The target is a SnoaL-like domain-containing protein from Pseudomonadota.

Target sequence: MDKQALKQFIDDFYQAWKERDAEKIPTFYDKNLKAYSDFNEITLEDILNRLEFSQRKFAEVNYGIQEVFIDEEQGKVSVRMKQRHIPRDGSEPVKWDAIMLYTIANHKITELWMSFYPNADYLNNA

Starting binder: MSRIEFDEEKLRAVGVSPGAIEEYRRGLDRVAEEAADLTNSQVLDRLFQAAKGLIAILREQPGLTDEQKDTVFDVIHNAMVSYLEAR

The predicted pose of the binder on its target:
Amino acid sequence: MDKQALKQFIDDFYQAWKERDAEKIPTFYDKNLKAYSDFNEITLEDILNRLEFSQRKFAEVNYGIQEVFIDEEQGKVSVRMKQRHIPRDGSEPVKWDAIMLYTIANHKITELWMSFYPNADYLNNA
Amino acid sequence: MSRIEFDEEKLRAVGVSPGAIEEYRRGLDRVAEEAADLTNSQVLDRLFQAAKGLIAILREQPGLTDEQKDTVFDVIHNAMVSYLEAR
Repeated sequence: MDKQALKQFIDDFYQAWKERDAEKIPTFYDKNLKAYSDFNEITLEDILNRLEFSQRKFAEVNYGIQEVFIDEEQGKVSVRMKQRHIPRDGSEPVKWDAIMLYTIANHKITELWMSFYPNADYLNNA
Repeated sequence: MSRIEFDEEKLRAVGVSPGAIEEYRRGLDRVAEEAADLTNSQVLDRLFQAAKGLIAILREQPGLTDEQKDTVFDVIHNAMVSYLEAR
């Protein structure tokens, strides 16, 4: 995939997450995905559990891409982003700063490193 | 040959300790020493891993403002991108 195709893939991926589309989101990941959250290995199941939590807890989620670096030869994408998560219960929006690293091959994410502030454990410990 | 640059002054301004900054410096220097034998993908991963200590501060230090935390992530990502773009 060239840089334009990789950028479009990332935009489509974040659109699916904004929609919290449980049918579309799994199609972006390779079945043998290697994933790390705050430098700890997690599974695709863990990521999909984060989706389920988001659907239950938040009325709206927004992904603000701040900077993207793309190495098309290796299918590597680095994203600096800000996120806003709007709770259904009317409490204050939860804001995160994040860095995400994606390795993309055969139109699938094969490796993912992510780190968030506040701690991604918030999403897992609901 | 070239050192990987990062905005040390911004890190100090948001209260990152000298020890954590020195650890980040050392991690980046190790990446620079190995970079000639690595792909851009491998370099990017190692640059991110070198920042583990700085990112850990965001979870461990109460009372940091959103702006201070944003600054740490911006410094890290800017260093990663700037190095890869120049190489």

All structures and outcomes here are computed predictions, and none has been tested experimentally.

## Candidate 1

Q: What does L44A, in helix 3 of the starting binder, do?

A: It is predicted to be strongly deleterious. Leucine rests against target K76, S78 and L101, whereas the alanine variant cannot be placed reliably on the target. The shorter side chain probably leaves a gap. The starting design remains the incumbent, the best so far.

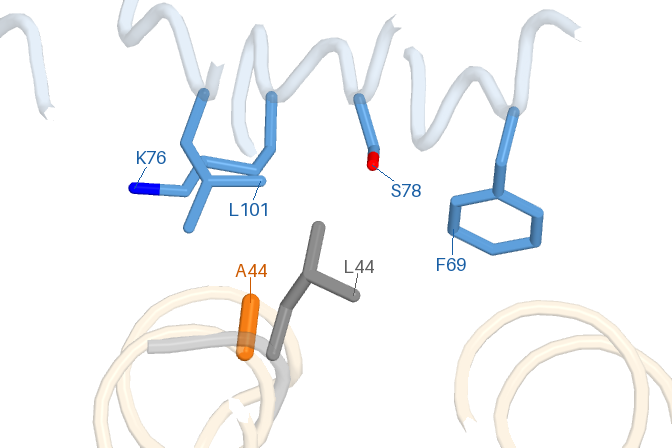
L44A overlaid on the earlier pose near target F69, K76, S78 and L101, with the old side chain gray, the new one orange and target residues blue. Only one of the repeated predictions is pictured each time, with dashes for its possible hydrogen bonds; only those that persist from model to model count as bonds in the text.

## Candidate 2

Q: How does V81P, in helix 4, fare?

A: It scores far below the incumbent and is discarded. Valine contacts target E67 and F69, but no dependable complex emerges with proline. Lacking a backbone amide hydrogen, proline likely distorts the helix.

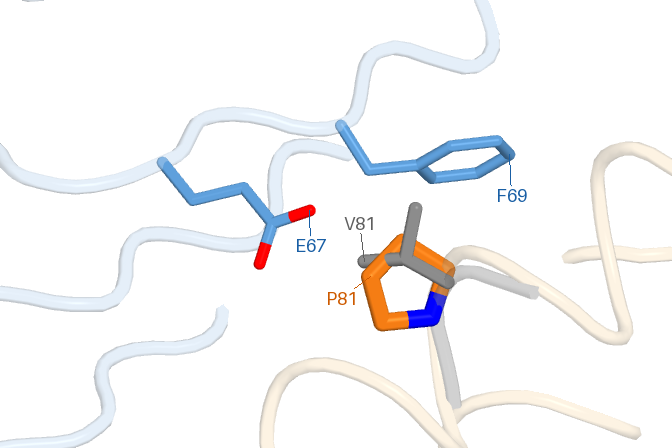
V81P overlaid on the earlier pose beside target E67 and F69.

## Candidate 3

Q: What about M80V, also in helix 4?

A: Predicted binding is sharply reduced, so methionine stays. It only grazes target S78 and L101, yet with valine the binder's placement becomes uncertain. Such light contact hardly explains the loss. Perhaps the shorter, branched valine supports the binder's own fold less well.

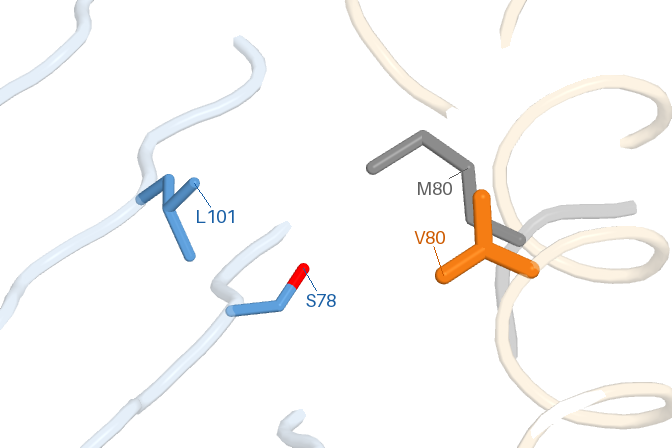
M80V near target S78 and L101.

## Candidate 4

Q: What happens with R59Y/D74N?

A: The pair ranks much worse and is dropped. Binder R59, in helix 3, forms a salt bridge with target D38 and touches target N119, while binder D74, in helix 4, pairs with target R80. The variant has no trustworthy pose. Both replacements remove a complementary charge, so either or both could be responsible.

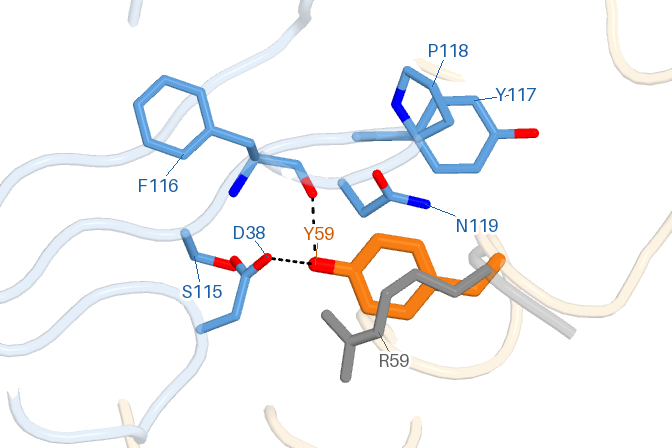
R59Y with target D38 and the stretch from S115 to N119.

## Candidate 5

Q: How does K52D, in helix 3, compare?

A: It is expected to hurt badly, and the incumbent stands. Lysine lies against target F39, while aspartate leaves the complex poorly defined. A short, negatively charged side chain is probably ill suited to this aromatic ring and to the neighboring target D38.

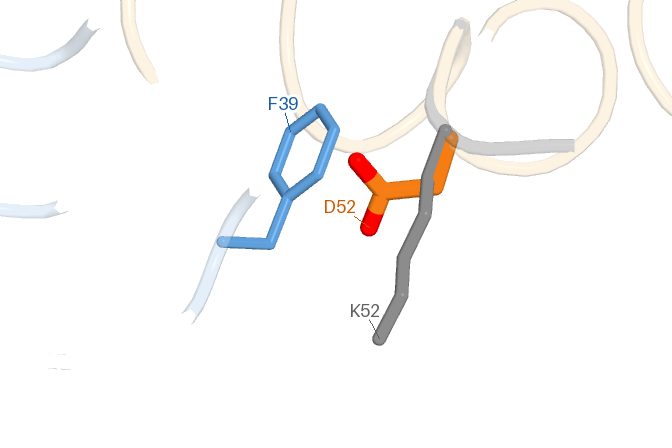
K52D overlaid on the earlier pose beside target F39.

## Candidate 6

Q: And K52A, at the same position?

A: It is predicted to be beneficial and becomes the incumbent. Alanine keeps the contact with target F39, and the interface shifts around it. Binder S41 gains a hydrogen bond to target K76, binder F48 reaches target M100, and binder L44 trades target S78 for F69. Binder T39 and N40 lose side contacts with target Q74 and D71, respectively. A small, uncharged residue may let the helix settle more comfortably than lysine or aspartate does.

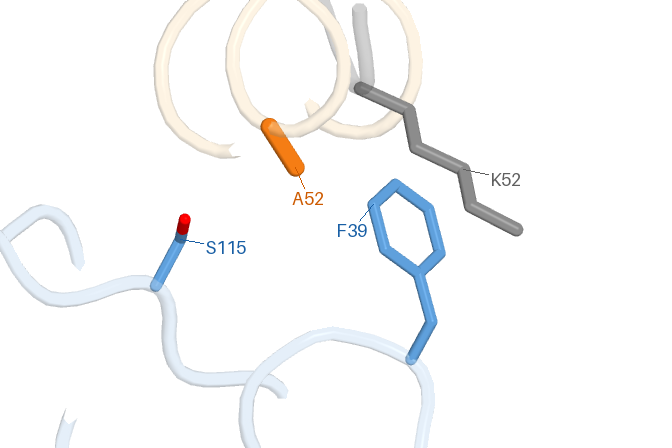
K52A with target F39 and S115.

## Candidate 7

Q: What is the effect of D45E/T71V?

A: Predicted binding is improved, and both substitutions are carried forward. In helix 3, glutamate preserves the salt bridge to target K76 and adds packing against target K76 and W113, though it still sits near the like charge of target E111. Position 71, in helix 4, has no persistent target contact with either residue. Glutamate's reach may help, or valine may stabilize the binder, but this candidate cannot separate the two.

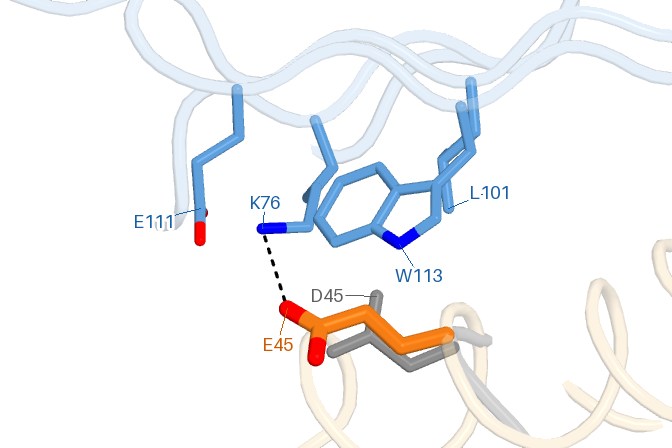
D45E among target K76, L101, E111 and W113.

## Candidate 8

Q: Where does R59K rank?

A: It ranks worse, so arginine stays. In the incumbent, binder R59 pairs with target D38, hydrogen bonds to target S115 and the F116 backbone, and touches target P118 and N119. Lysine retains most of this but loses the S115 bond and exchanges P118 for Y117. The bond from binder S41 to target K76 also disappears. Charge alone seems insufficient, as arginine's broad guanidinium group can serve more partners at once.

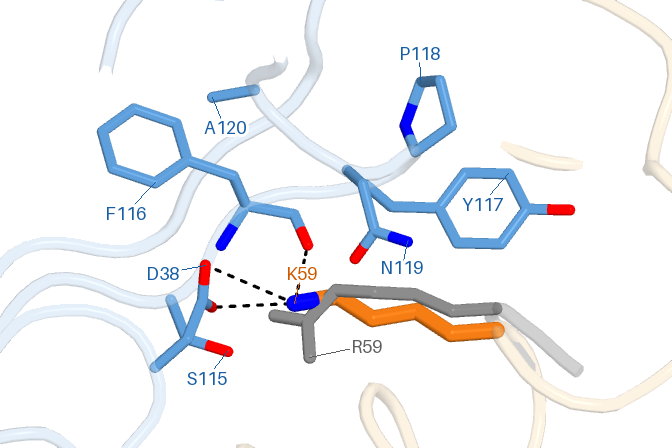
R59K with target D38 and the stretch from S115 to A120.

## Candidate 9

Q: What comes of L58W/G63F?

A: It scores far below the incumbent and is set aside. Tryptophan, in helix 3, contacts target Y117 as leucine does. In the following loop, glycine brushes that tyrosine, but phenylalanine finds no lasting partner. Despite some new packing elsewhere, binder S41 and R59 lose their hydrogen bonds to target K76 and S115, respectively. Added bulk may displace the helix, though neither substitution is isolated here.

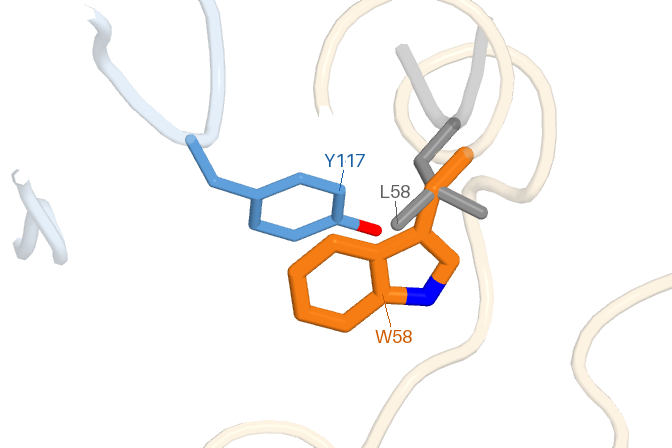
L58W beside target Y117.

## Candidate 10

Q: What does L58A do?

A: It is expected to hurt severely and is not kept. With the leucine that meets target Y117 trimmed away, no convincing bound arrangement is found. Alanine is probably too small to cover the ring or to support this end of helix 3.

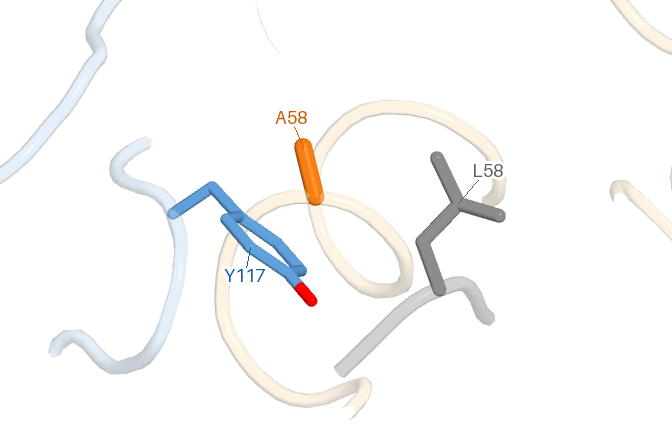
L58A overlaid on the earlier pose beside target Y117.

## Candidate 11

Q: How does E85K, near the end of helix 4, turn out?

A: It is predicted to be neutral, and the incumbent keeps glutamate. That residue only skims target F69, while lysine lies more fully against it. Neither forms a salt bridge with the target, which may be why reversing the charge matters so little.

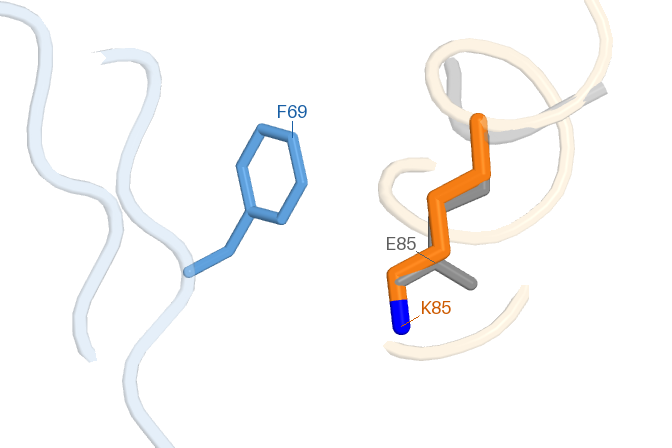
E85K beside target F69.

## Candidate 12

Q: What about V14L, in helix 1?

A: It ranks worse and is rejected. Neither residue has a sustained target contact, yet binder S41 loses its hydrogen bond to target K76, and binder H77 loses its bond to target S78 and its contact with target R80. The effect is presumably indirect, with leucine nudging the binder's helices out of position.

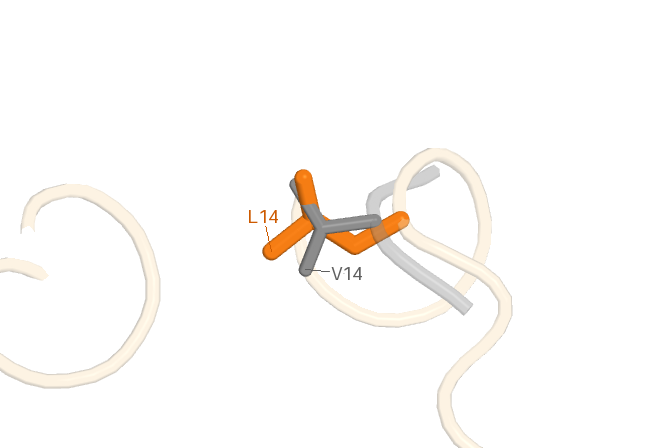
V14L, with no target residue close enough to be drawn.

## Candidate 13

Q: How does L58F fare?

A: It is predicted to be strongly deleterious, so leucine remains. Phenylalanine still meets target Y117, and binder R59 now does too. However, the hydrogen bonds from binder S41 to target K76 and from binder R59 to target S115 vanish, as does the contact of binder E45 with target W113. Together with the alanine and tryptophan candidates, this suggests a pocket closely fitted to leucine's size and shape.

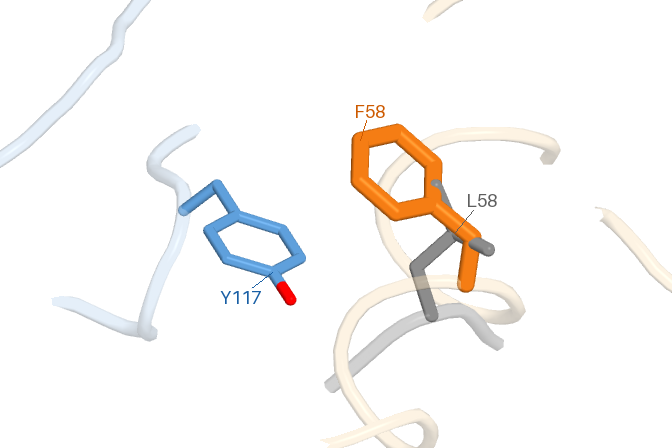
L58F beside target Y117.

## Candidate 14

Q: What follows from L84I, in helix 4?

A: It scores above the incumbent and takes its place. Both isomers lie against target F69. Elsewhere, binder R59 gains contact with target A120 and binder H77 packs against target S78, while binder L44 loses target L101. A subtle reseating may be responsible, but the contacts at position 84 do not explain the gain.

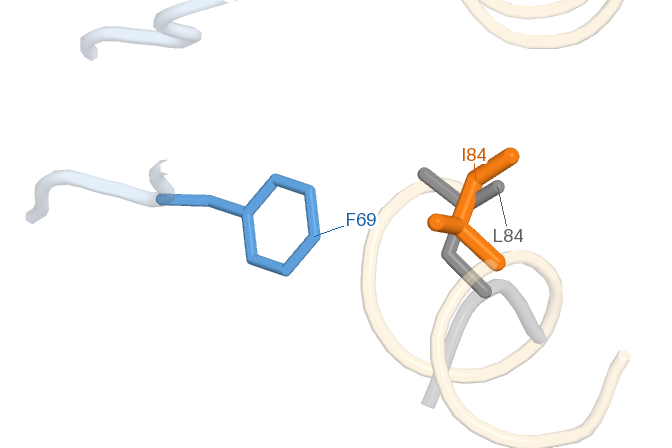
L84I beside target F69.

## Candidate 15

Q: What is the result of G63P?

A: Predicted binding is essentially unchanged, and glycine is retained. Both residues make only glancing contact with target Y117, although binder H77 loses its packing against target E67. The loop apparently accommodates proline's rigid backbone without profiting from it.

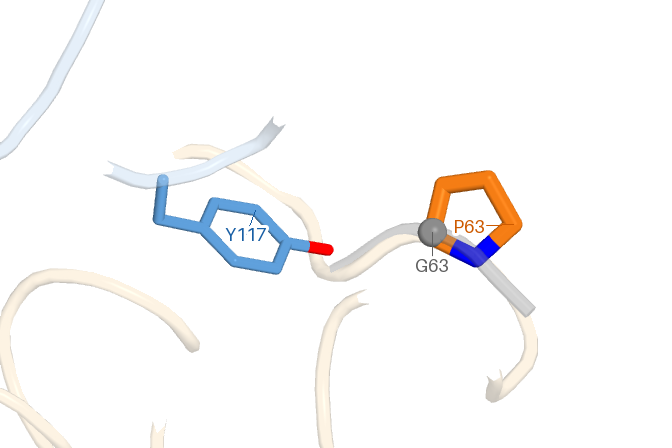
G63P near target Y117.

## Candidate 16

Q: How does F48W/A52R, in helix 3, compare?

A: It ranks far worse, and neither substitution is kept. Binder F48 nestles among target I99, M100, L101, W113, M114 and S115, while binder A52 sits lightly by target D38, F39 and S115. The variant cannot be positioned with any certainty. Both replacements are larger, so crowding is plausible, but the blame cannot be assigned to one.

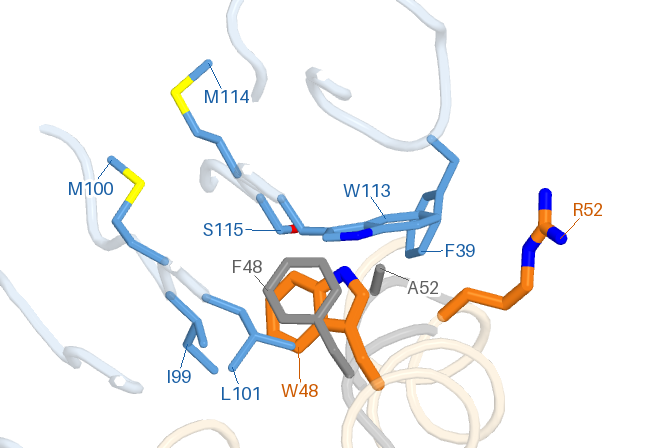
F48W/A52R with target F39, I99 to L101 and W113 to S115.

## Candidate 17

Q: What does I84R do?

A: It is predicted to be neutral, so isoleucine stays. Arginine maintains the contact with target F69 and adds a salt bridge to target D71. Binder N40 also touches target Q74, and binder S41 makes a backbone hydrogen bond with it. These additions bring no net gain, perhaps because ordering and partly desolvating a long, charged side chain has a cost.

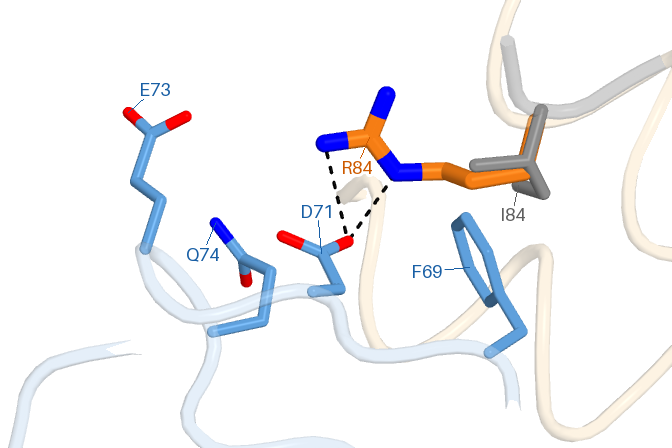
I84R with target F69, D71, E73 and Q74.

## Candidate 18

Q: What happens with E45D/K69L?

A: It scores about level with the incumbent, which is retained. Aspartate keeps the salt bridge to target K76 but no longer reaches target W113, which binder Q49 now touches. In helix 4, leucine preserves the contact of binder K69 with target Y117 but gives up its salt bridge to target D97. Binder L44 regains target L101, while binder D70 loses a backbone hydrogen bond with target R80. Gains and losses may cancel, so the value of glutamate alone remains unsettled.

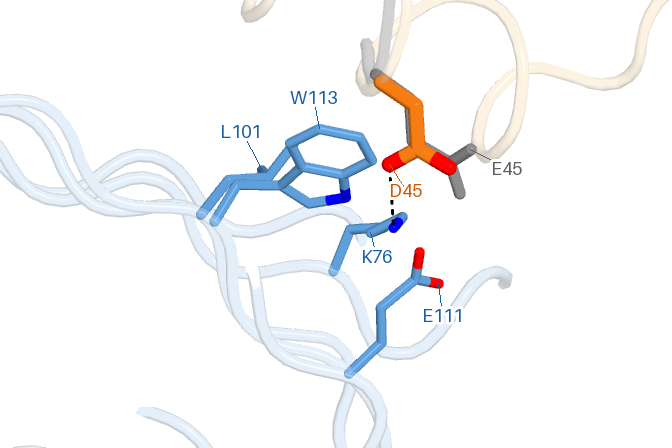
E45D among target K76, L101, E111 and W113.

## The resulting design

The best design is candidate 14, which carries D45E/K52A/T71V/L84I. It ranks far better than the starting binder, and its interface is predicted with confidence.

Final binder: MSRIEFDEEKLRAVGVSPGAIEEYRRGLDRVAEEAADLTNSQVLERLFQAAAGLIAILREQPGLTDEQKDVVFDVIHNAMVSYIEAR

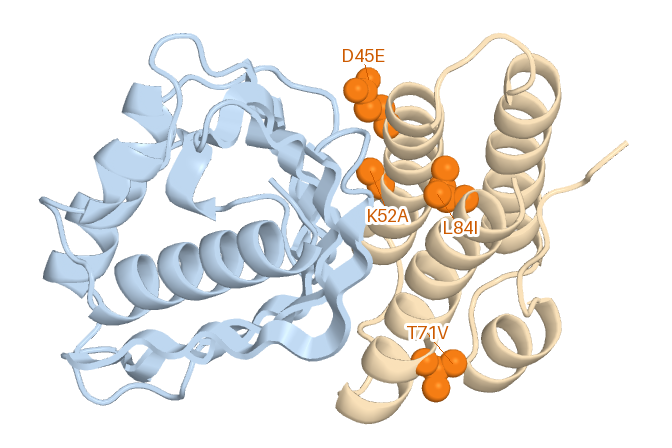
The final complex, with the target pale blue, the binder pale orange and side chains that differ from the start as orange spheres.

## What the target wants

The predictions favor helices 3 and 4 lying across the target's strands with well-fitted hydrophobic side chains. Binder F48 covers the patch around target I99, L101 and W113, and binder L44 meets target F69 and K76. Binder L58 sits against target Y117, where both smaller and aromatic replacements score poorly. Binder F73 and I76 also cover target I99, though neither is varied here. Position 52, by target F39, does best with small, uncharged alanine.

Around this core, the predictions favor arginine at binder position 59, facing target D38, S115 and F116, and an acidic residue at 45 for target K76. Binder D70 and D74 complement target R80, and binder H77 hydrogen bonds to target E67 and S78, although their individual contributions are untested. The bond from binder S41 to target K76 is missing in several lower-ranking candidates, so it may signal good seating.

Beside target F69, isoleucine and arginine do comparably well at binder position 84, and 85 accepts either charge. The predictions argue against shrinking L44, resizing L58, placing aspartate at 52 or proline at 81, and enlarging 48 and 52 together. They also favor keeping binder M80 and V14, which matter despite having little or no contact with the target.